Q: What chemical problem does this site pose for a nanobody?

A: The target, a nucleotidyltransferase domain-containing protein from Clostridium, offers a strand edge beside a helix, with hydrophobic side chains flanked by acidic ones. A binder must cover the greasy surface without stranding polar groups. All structures and binding effects here are model predictions, not experimental findings.

Q: Here are the sequences, each numbered sequentially rather than by an antibody scheme.

Target: MFESFENVYLFGSIINEKRTPNDIDLLLIYKDFSSRLLIDLDKISTIFDQLYGFSFDLTVLSEHEEEESSFIIRLNSNYLKLK

Starting nanobody: QVQLQESGGGLVAAGGSLRLSCAASGNSFRIIAMGWYRQAPGKERELVASIFALRKTNYADSVKGRFTISRDNAKNTVYLAMASLKPEDTAVYYCAAQKSGTIRANKLLEEDVDYWGQGTQVTVSS

Modelled complex:
């Protein structure tokens, strides 16, 4: 399901030891935008909608958009790299 | 920039049907969510339906079973098929879109919408 993405990170309240988690936050980083990427997003959404008890948030960035925003650096290592 | 153009609104009798279209043009290749908001006179704008990626749909409770959202990838166009229309559905309908680079791109939250259409009027007569 992550075939179109170069990197995948889990972050937010689900990994914060001092908070009761109710959100799953994924960061998905792609190199090329394509129709295959949209198909993979459908698969990801379907699988994660089955995780009852959690709200699910997807942040989708190109490699360039991640570099410009410094999104990963701003997480201050509060993430798990899944891919 | 991306431009969203709605069409298909108009006057219809209660119980009737309409199909709204919203075509995205300009630099639109990275749109990952599209949908429809509506606003009746004197009311707050509300989400009617959204589609994330190609097929992940969501609907307001008030329209479930009557409205269907769909997306045509080749045309960068989203549709809202509206059936069993009621006078309460009378509103201006606004197309909305989110692109990559925006947080929570699977939710189409009003504060996170990147592009709005100009709106199309739907009027349902008794």
């Amino acid at each position: 399901m992550f075939e179109s993405f170069e990197n995948v990170y889990l972050f937010g309240s689900i990994i914060n030891e001092k908070r009761t988690p109710n959100d799953i936050d994924l960061l998905l980083i792609y190199k090329d935008f394509s129709s295959r990427l949209l198909i993979d997003l459908d698969k990801i959404s379907t699988i994660f909608d089955q995780l009852y008890g959690f709200s699910f948030d997807l942040t989708v960035l190109s490699e360039h958009e991640e570099e410009e925003s410094s999104f990963i650096i701003r997480l201050n290592s509060n993430y798990l790299k899944l891919k | 920039q991306v431009q969203l153009q709605e069409s298909g609104g108009g006057l219809v009798a209660a119980g009737g049907s309409l199909r709204l279209s919203c075509a995205a043009s300009g630099n639109s290749f990275r749109i990952i969510a599209m949908g429809w908001y509506r606003q009746a006179p004197g009311k707050e704008r509300e989400l009617v339906a959204s589609i994330f990626a190609l097929r992940k749909t969501n609907y307001a409770d008030s329209v479930k079973g009557r409205f269907t959202i769909s997306r045509d990838n080749a045309k960068n166009t989203v549709y809202l098929a509206m059936a069993s229309l009621k006078p309460e559905d009378t509103a201006v309908y606004y197309c909305a879109a989110q692109k990559s680079g925006t947080i929570r791109a699977n939710k189409l939250l009003e504060e996170d919408v990147d592009y709005w259409g100009q709106g199309t009027q739907v009027t349902v007569s008794s």

Each candidate modifies the current lead, initially this nanobody. What does F29V+R30F+F52L do?

A: Predicted affinity is about unchanged. In CDR1, position 30 trades a salt bridge with target Glu65 for packing against target Tyr30, Leu37, Leu38 and Val60, while Val29 makes no lasting contact. In CDR2, Leu52 loses phenylalanine's packing against target Leu41 and Leu58. Gains and losses may cancel.

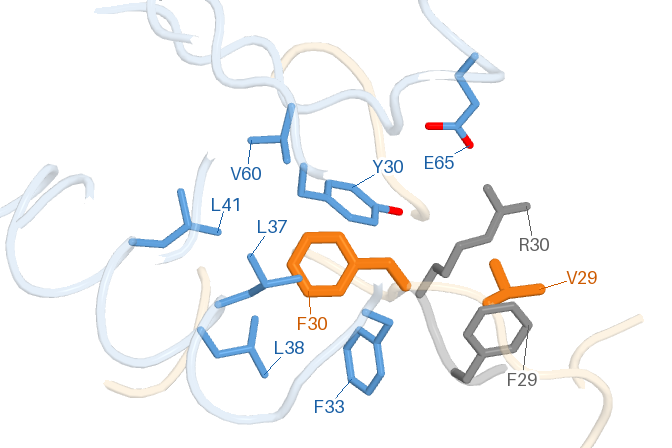
R30F and F29V near target Tyr30, Phe33 and Glu65, with old side chains gray, new ones orange and target residues blue. Dashes in these pictures mark polar contacts in a single prediction; the text counts only contacts that most of the models share.

Q: And F52W+A53I+I103N?

A: It is a far poorer predicted binder, with no reliable pose. The original CDR2 residues rest against target Leu38, Leu41 and Leu58, and CDR3's Ile103 against target Thr59. Crowding is plausible, but no single replacement can be blamed.

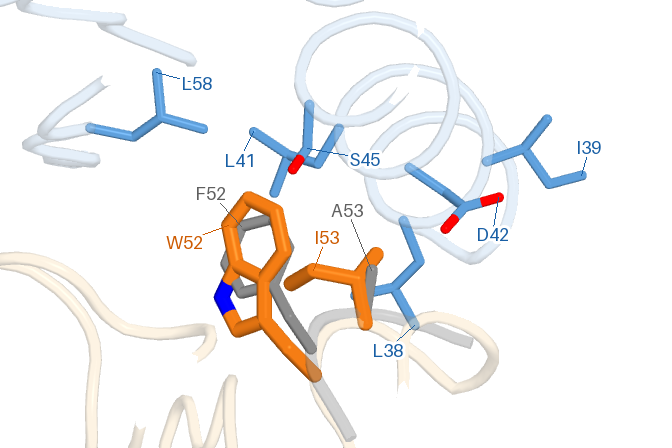
A53I and F52W near target Leu38, Leu41 and Leu58.

Q: What about F29D+R30G+R55I?

A: This comes out ahead in the prediction and becomes the current lead. Asp29 settles against target Phe33, while Gly30 gives up the bridge to target Glu65. CDR2's Ile55 swaps a salt bridge for packing on target Asp42, keeping its backbone hydrogen bond. In CDR3, Ile103 reaches target Phe71 and Arg104 pairs with target Asp57, so the benefit may be indirect.

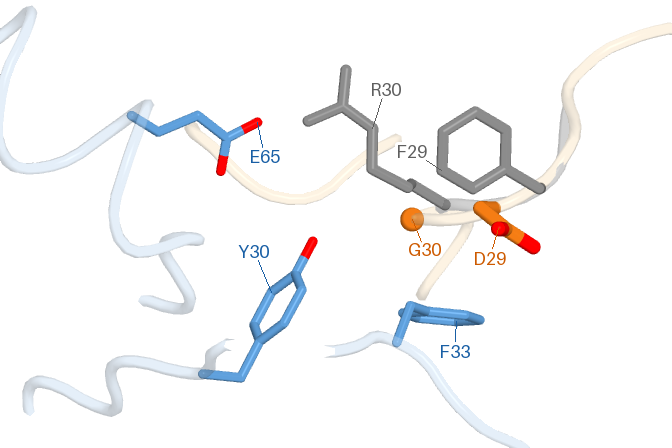
R30G and F29D near target Tyr30, Phe33 and Glu65.

Q: How does A53G+S100N fare?

A: Predicted affinity is lower. Gly53 lacks the methyl group that touched target Leu38. In CDR3, Asn100 keeps serine's hydrogen bonds to target Tyr30 and Glu65 but loses packing on target Val60. Either could matter.

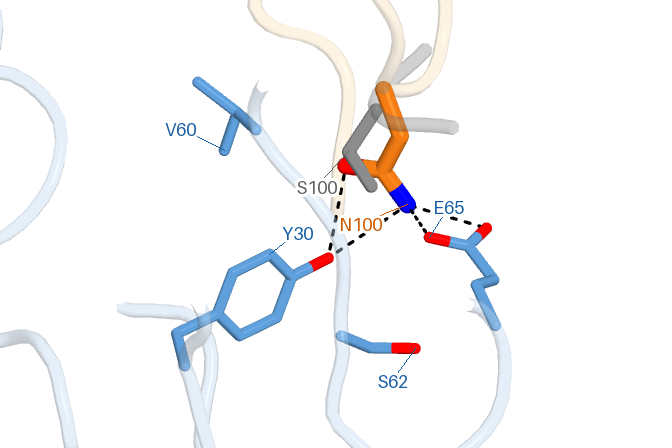
S100N near target Tyr30, Val60 and Glu65.

Q: And F52V+K107M?

A: The prediction is essentially level. Val52 loses contact with target Leu41 and Leu58, and CDR3's Met107 abandons lysine's bonds to target Ser55 and Asp57. New backbone hydrogen bonds from CDR3 to the target strand may compensate.

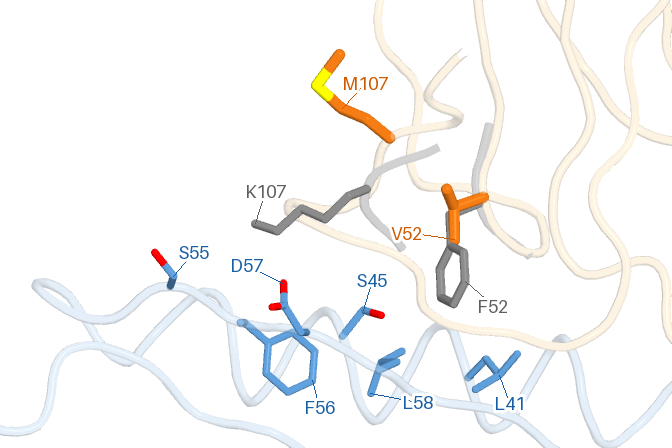
F52V and K107M near target Leu41, Ser55, Asp57 and Leu58.

Q: What does F52L+G101R do?

A: It is computed to be unfavorable. Leu52 only grazes the target. CDR3's Arg101 retains backbone pairing with target Val60 but loses glycine's backbone bond to target Glu65, and forms no salt bridge. Since F52L also appears in a neutral candidate, arginine is the likelier cause.

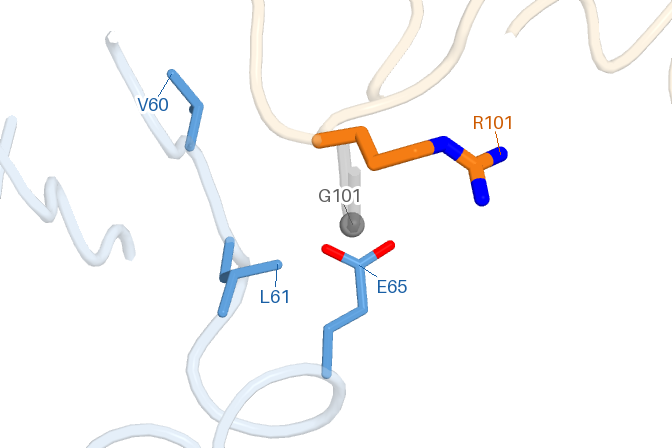
G101R near target Val60, Leu61 and Glu65.

Q: What about F52L+K56T+I103V?

A: It comes out about even in the prediction. Leu52 again sheds packing. In CDR2, Thr56 replaces a salt bridge to target Asp49 with hydrogen bonds to target Asp42. Val103 leaves target Phe71 and pairs its backbone with target Leu58, a seemingly fair exchange overall.

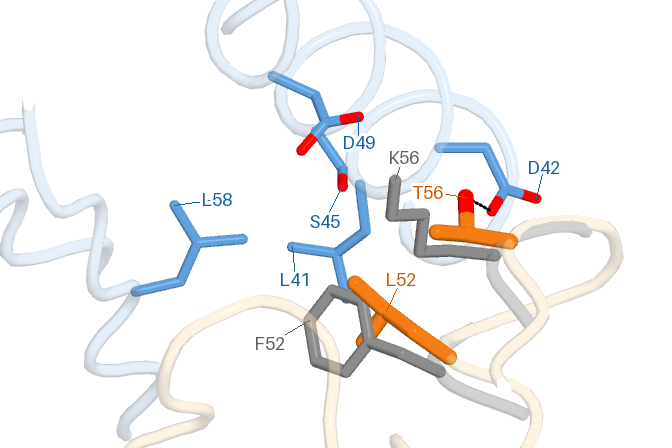
K56T and F52L near target Leu41, Asp42, Asp49 and Leu58.

Q: And I55G+T102Q?

A: This is a poorer predicted binder. Gly55 keeps the backbone bond to target Asp42 but has no side chain to rest there. CDR3's Gln102, like threonine, only brushes the strand, while binder Arg104 loses backbone bonds to target Leu58 and Thr59. Both losses may contribute.

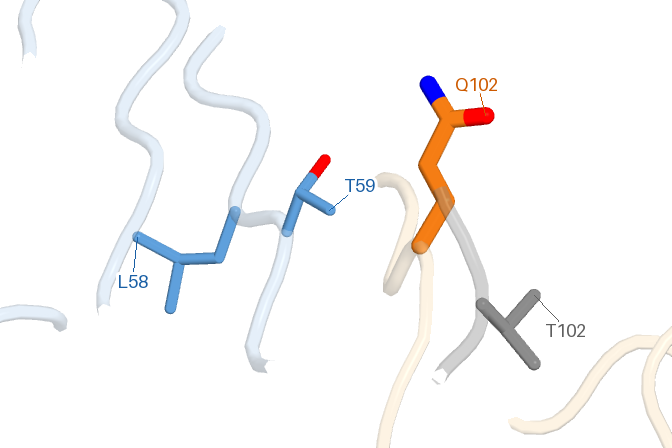
T102Q near target Leu58 and Thr59.

Q: How does I32W+F52T fare?

A: Predicted affinity is far lower, and no dependable pose emerges. CDR1's Ile32 sits against target Leu41 and Val60, where tryptophan may not fit. Thr52 also puts a small polar group beside the target's leucines.

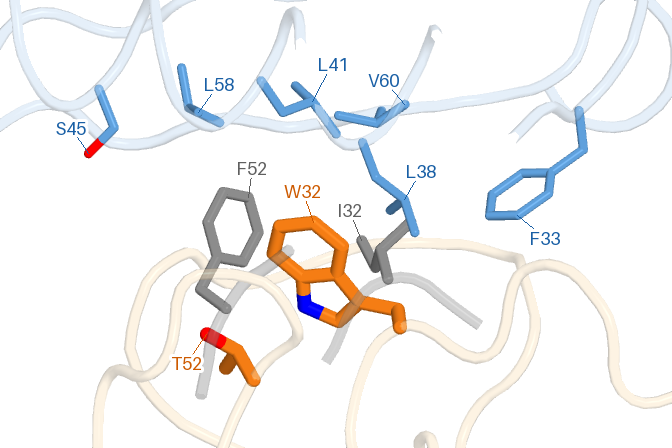
I32W and F52T near target Leu41, Leu58 and Val60.

Q: What about I32L+L54Y+I55L?

A: Predicted affinity holds steady. Leu32 keeps target Val60 but loses Leu41. CDR2's Tyr54 extends leucine's packing from target Leu38 to Ile39, and Leu55 meets target Asp42 as isoleucine does. Similar hydrophobic coverage probably explains the tie.

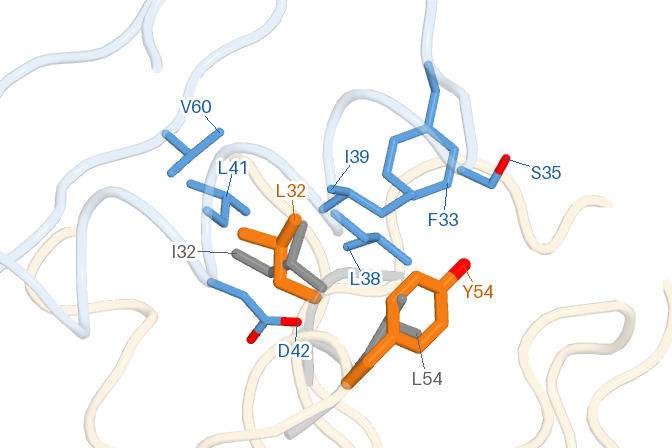
I32L and L54Y near target Leu38, Ile39, Leu41 and Val60.

Q: And A53G+I55R?

A: It comes out behind in the prediction. Arg55 regains its salt bridge with target Asp42, but Gly53 withdraws from target Leu38, and binder Arg104 loses its bridge to target Asp57. Both candidates with Gly53 so far point to the missing methyl.

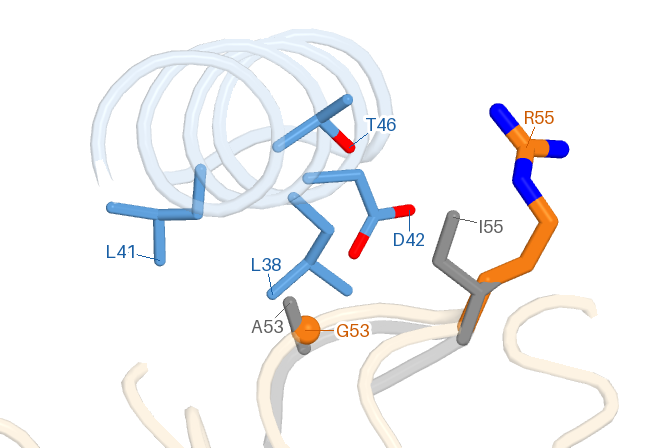
I55R and A53G near target Leu38 and Asp42.

Q: What does I55R+A105G do?

A: This is a better predicted binder and becomes the current lead. Arg55 packs and hydrogen-bonds at target Asp42 as isoleucine did, without a salt bridge. CDR3's Gly105 preserves alanine's backbone pairing with target Leu58, though binder Arg104 loses its own. The contacts do not explain the gain; glycine may ease the loop's conformation.

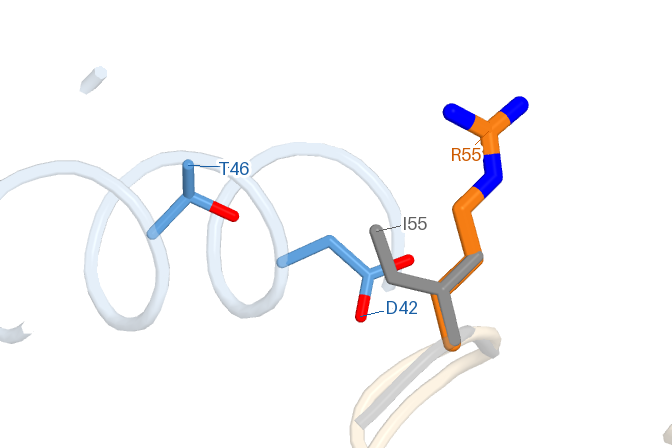
I55R near target Asp42 and Thr46.

Q: And A53G+R55I?

A: It is computed to be strongly unfavorable. Ile55 retains arginine's contacts with target Asp42, whereas Gly53 loses packing against target Leu38 and Leu41. Glycine accompanies a decline with either residue at 55, strengthening the case for alanine.

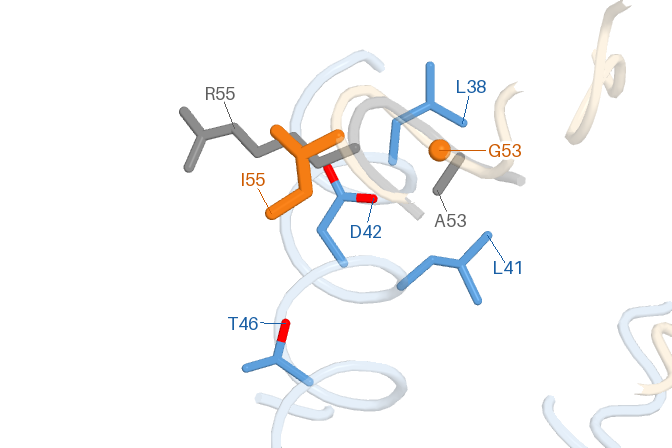
R55I and A53G near target Leu38, Leu41 and Asp42.

Q: What about N58T+S100N+I103V?

A: Predicted affinity is lower. Binder position 58, in CDR2, stays clear of the target, and Val103 trades target Phe71 for backbone pairing. Asn100 keeps its hydrogen bonds and adds packing on target Leu61 and Glu65, yet binder Gly101 and Arg104 lose polar contacts. Extra bulk may displace the loop.

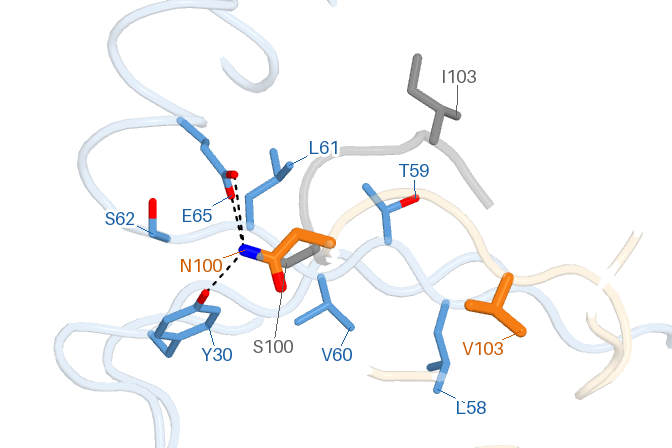
S100N and I103V near target Tyr30, Leu58, Leu61 and Glu65.

Q: How does F52L+K56T+S100N fare?

A: It falls behind in the prediction. Leu52 loses packing, Thr56 moves from target Asp49 to Asp42, and Asn100 again adds contact with target Leu61 and Glu65. The first two replacements were tolerated in an earlier candidate, casting suspicion on asparagine.

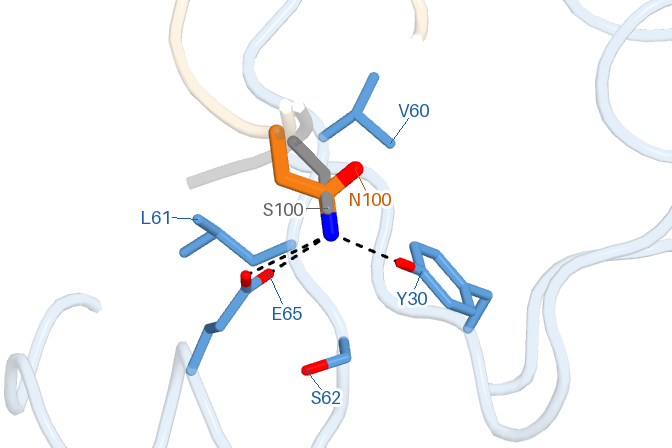
S100N near target Tyr30, Leu61 and Glu65.

Q: And I103V+N106K?

A: This is a poorer predicted binder. Val103 again leaves target Phe71. CDR3's Lys106 gains a salt bridge with target Asp49 but forfeits asparagine's hydrogen bonds to the backbone of target Phe56 and Leu58. An amide likely suits that strand edge better.

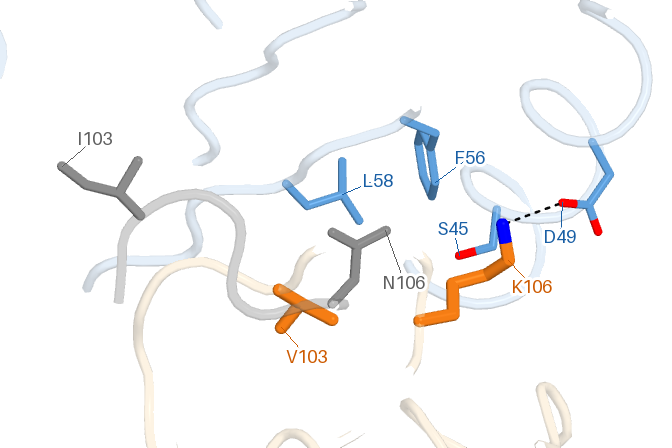
N106K and I103V near target Asp49, Phe56 and Leu58, with the old binder overlaid on the new pose.

Q: What does F52L+A53S+S100N do?

A: Predicted affinity is much lower. Ser53 hydrogen-bonds to target Asp42 and the Leu38 backbone but loses packing on Leu41, which binder Leu52 also vacates. Asn100 makes its usual contacts. Polarity at 53 may compound the cost of the other replacements.

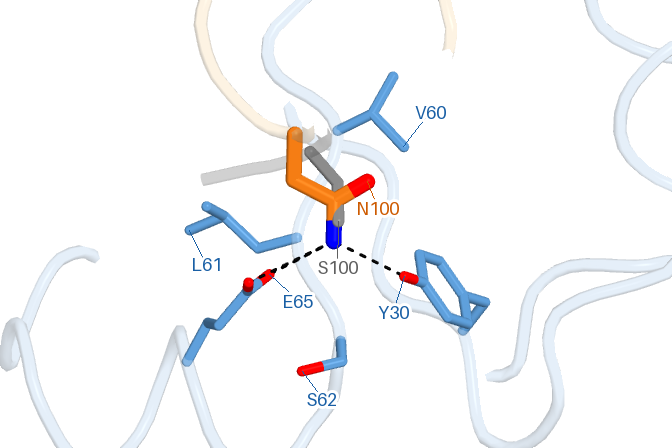
S100N near target Tyr30, Val60, Leu61 and Glu65.

Q: What about G30N+F52Y+N106F?

A: The combination is computed to be unfavorable. Asn30 takes over from binder Asp29 against target Phe33, and Tyr52 loses the leucine packing. Phe106 lies against target Ser45 and Leu58 but cannot supply asparagine's hydrogen bonds, again suggesting that they matter.

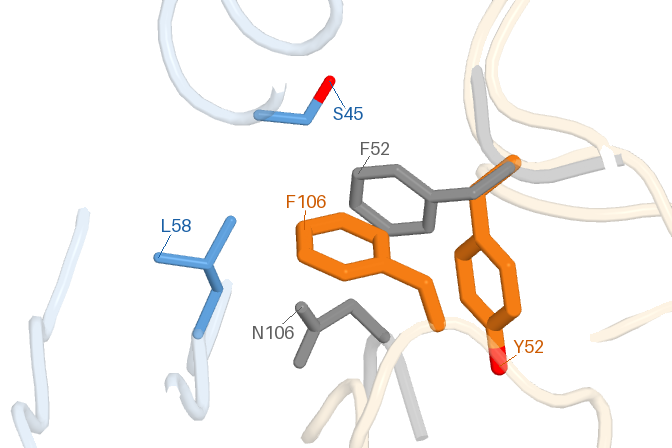
N106F and F52Y near target Ser45 and Leu58, with the old binder overlaid on the new pose.

Q: And D29S+F52L+S100D?

A: It comes out behind in the prediction. Ser29 retreats from target Phe33, and Leu52 loses packing. Asp100 keeps the hydrogen bond to target Tyr30 but replaces the one to Glu65 with a close approach of like charges, probably a repulsive one.

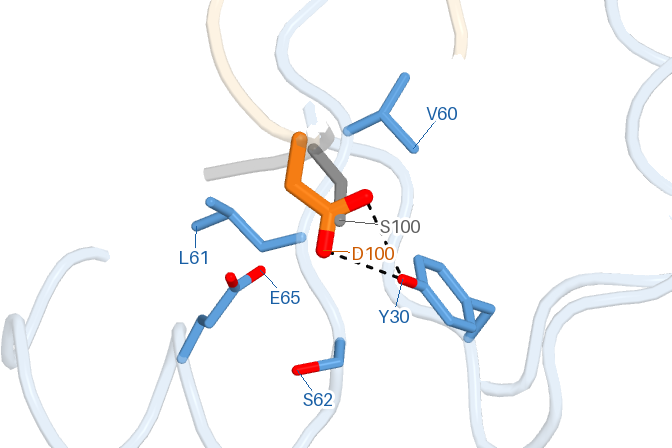
S100D near target Tyr30 and Glu65.

Q: Which design is best overall?

A: The current lead carries F29D+R30G+A105G, with position 55 back to arginine. It is a far better predicted binder than the start, with a confidently modelled interface.

Its sequence: QVQLQESGGGLVAAGGSLRLSCAASGNSDGIIAMGWYRQAPGKERELVASIFALRKTNYADSVKGRFTISRDNAKNTVYLAMASLKPEDTAVYYCAAQKSGTIRGNKLLEEDVDYWGQGTQVTVSS

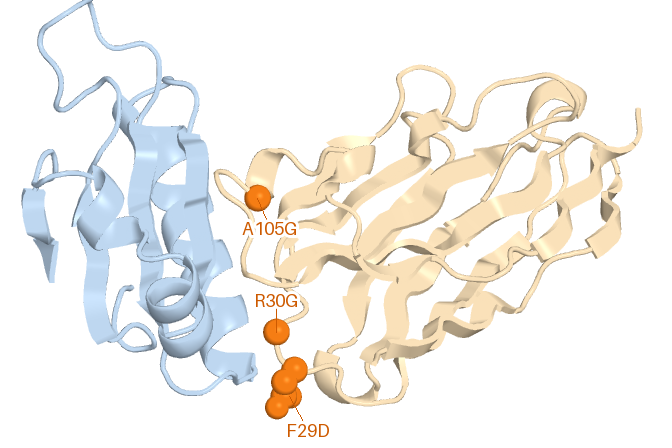
The final complex, with the target pale blue, the binder pale orange and side chains differing from the start as orange spheres.

Q: What does this target want from a binder?

A: The predictions favor a CDR3 that hydrogen-bonds along the target strand from Phe56 to Val60, using binder Gly101, Gly105 and the amide of Asn106. They favor small, neutral Ser100 beside target Tyr30 and Glu65, and binder Arg104 pairs with target Asp25 and Asp57.

Over the target's hydrophobic patch, they favor Ala53 and a moderate aliphatic residue at 32. Binder Phe52 packs there too, though leucine or valine can be tolerated, and positions 54 and 55 bond to target Asp42 through their backbones. The salt bridges from binder Lys56 and Lys107 appear replaceable. Asp29, Gly30 and Gly105 belong to the favored design, but their individual contributions are unresolved.

Judging from combined replacements, the predictions discourage glycine or serine at 53, asparagine or aspartate at 100, arginine at 101, loss of the amide at 106, and large increases in bulk at 32, 52 or 53.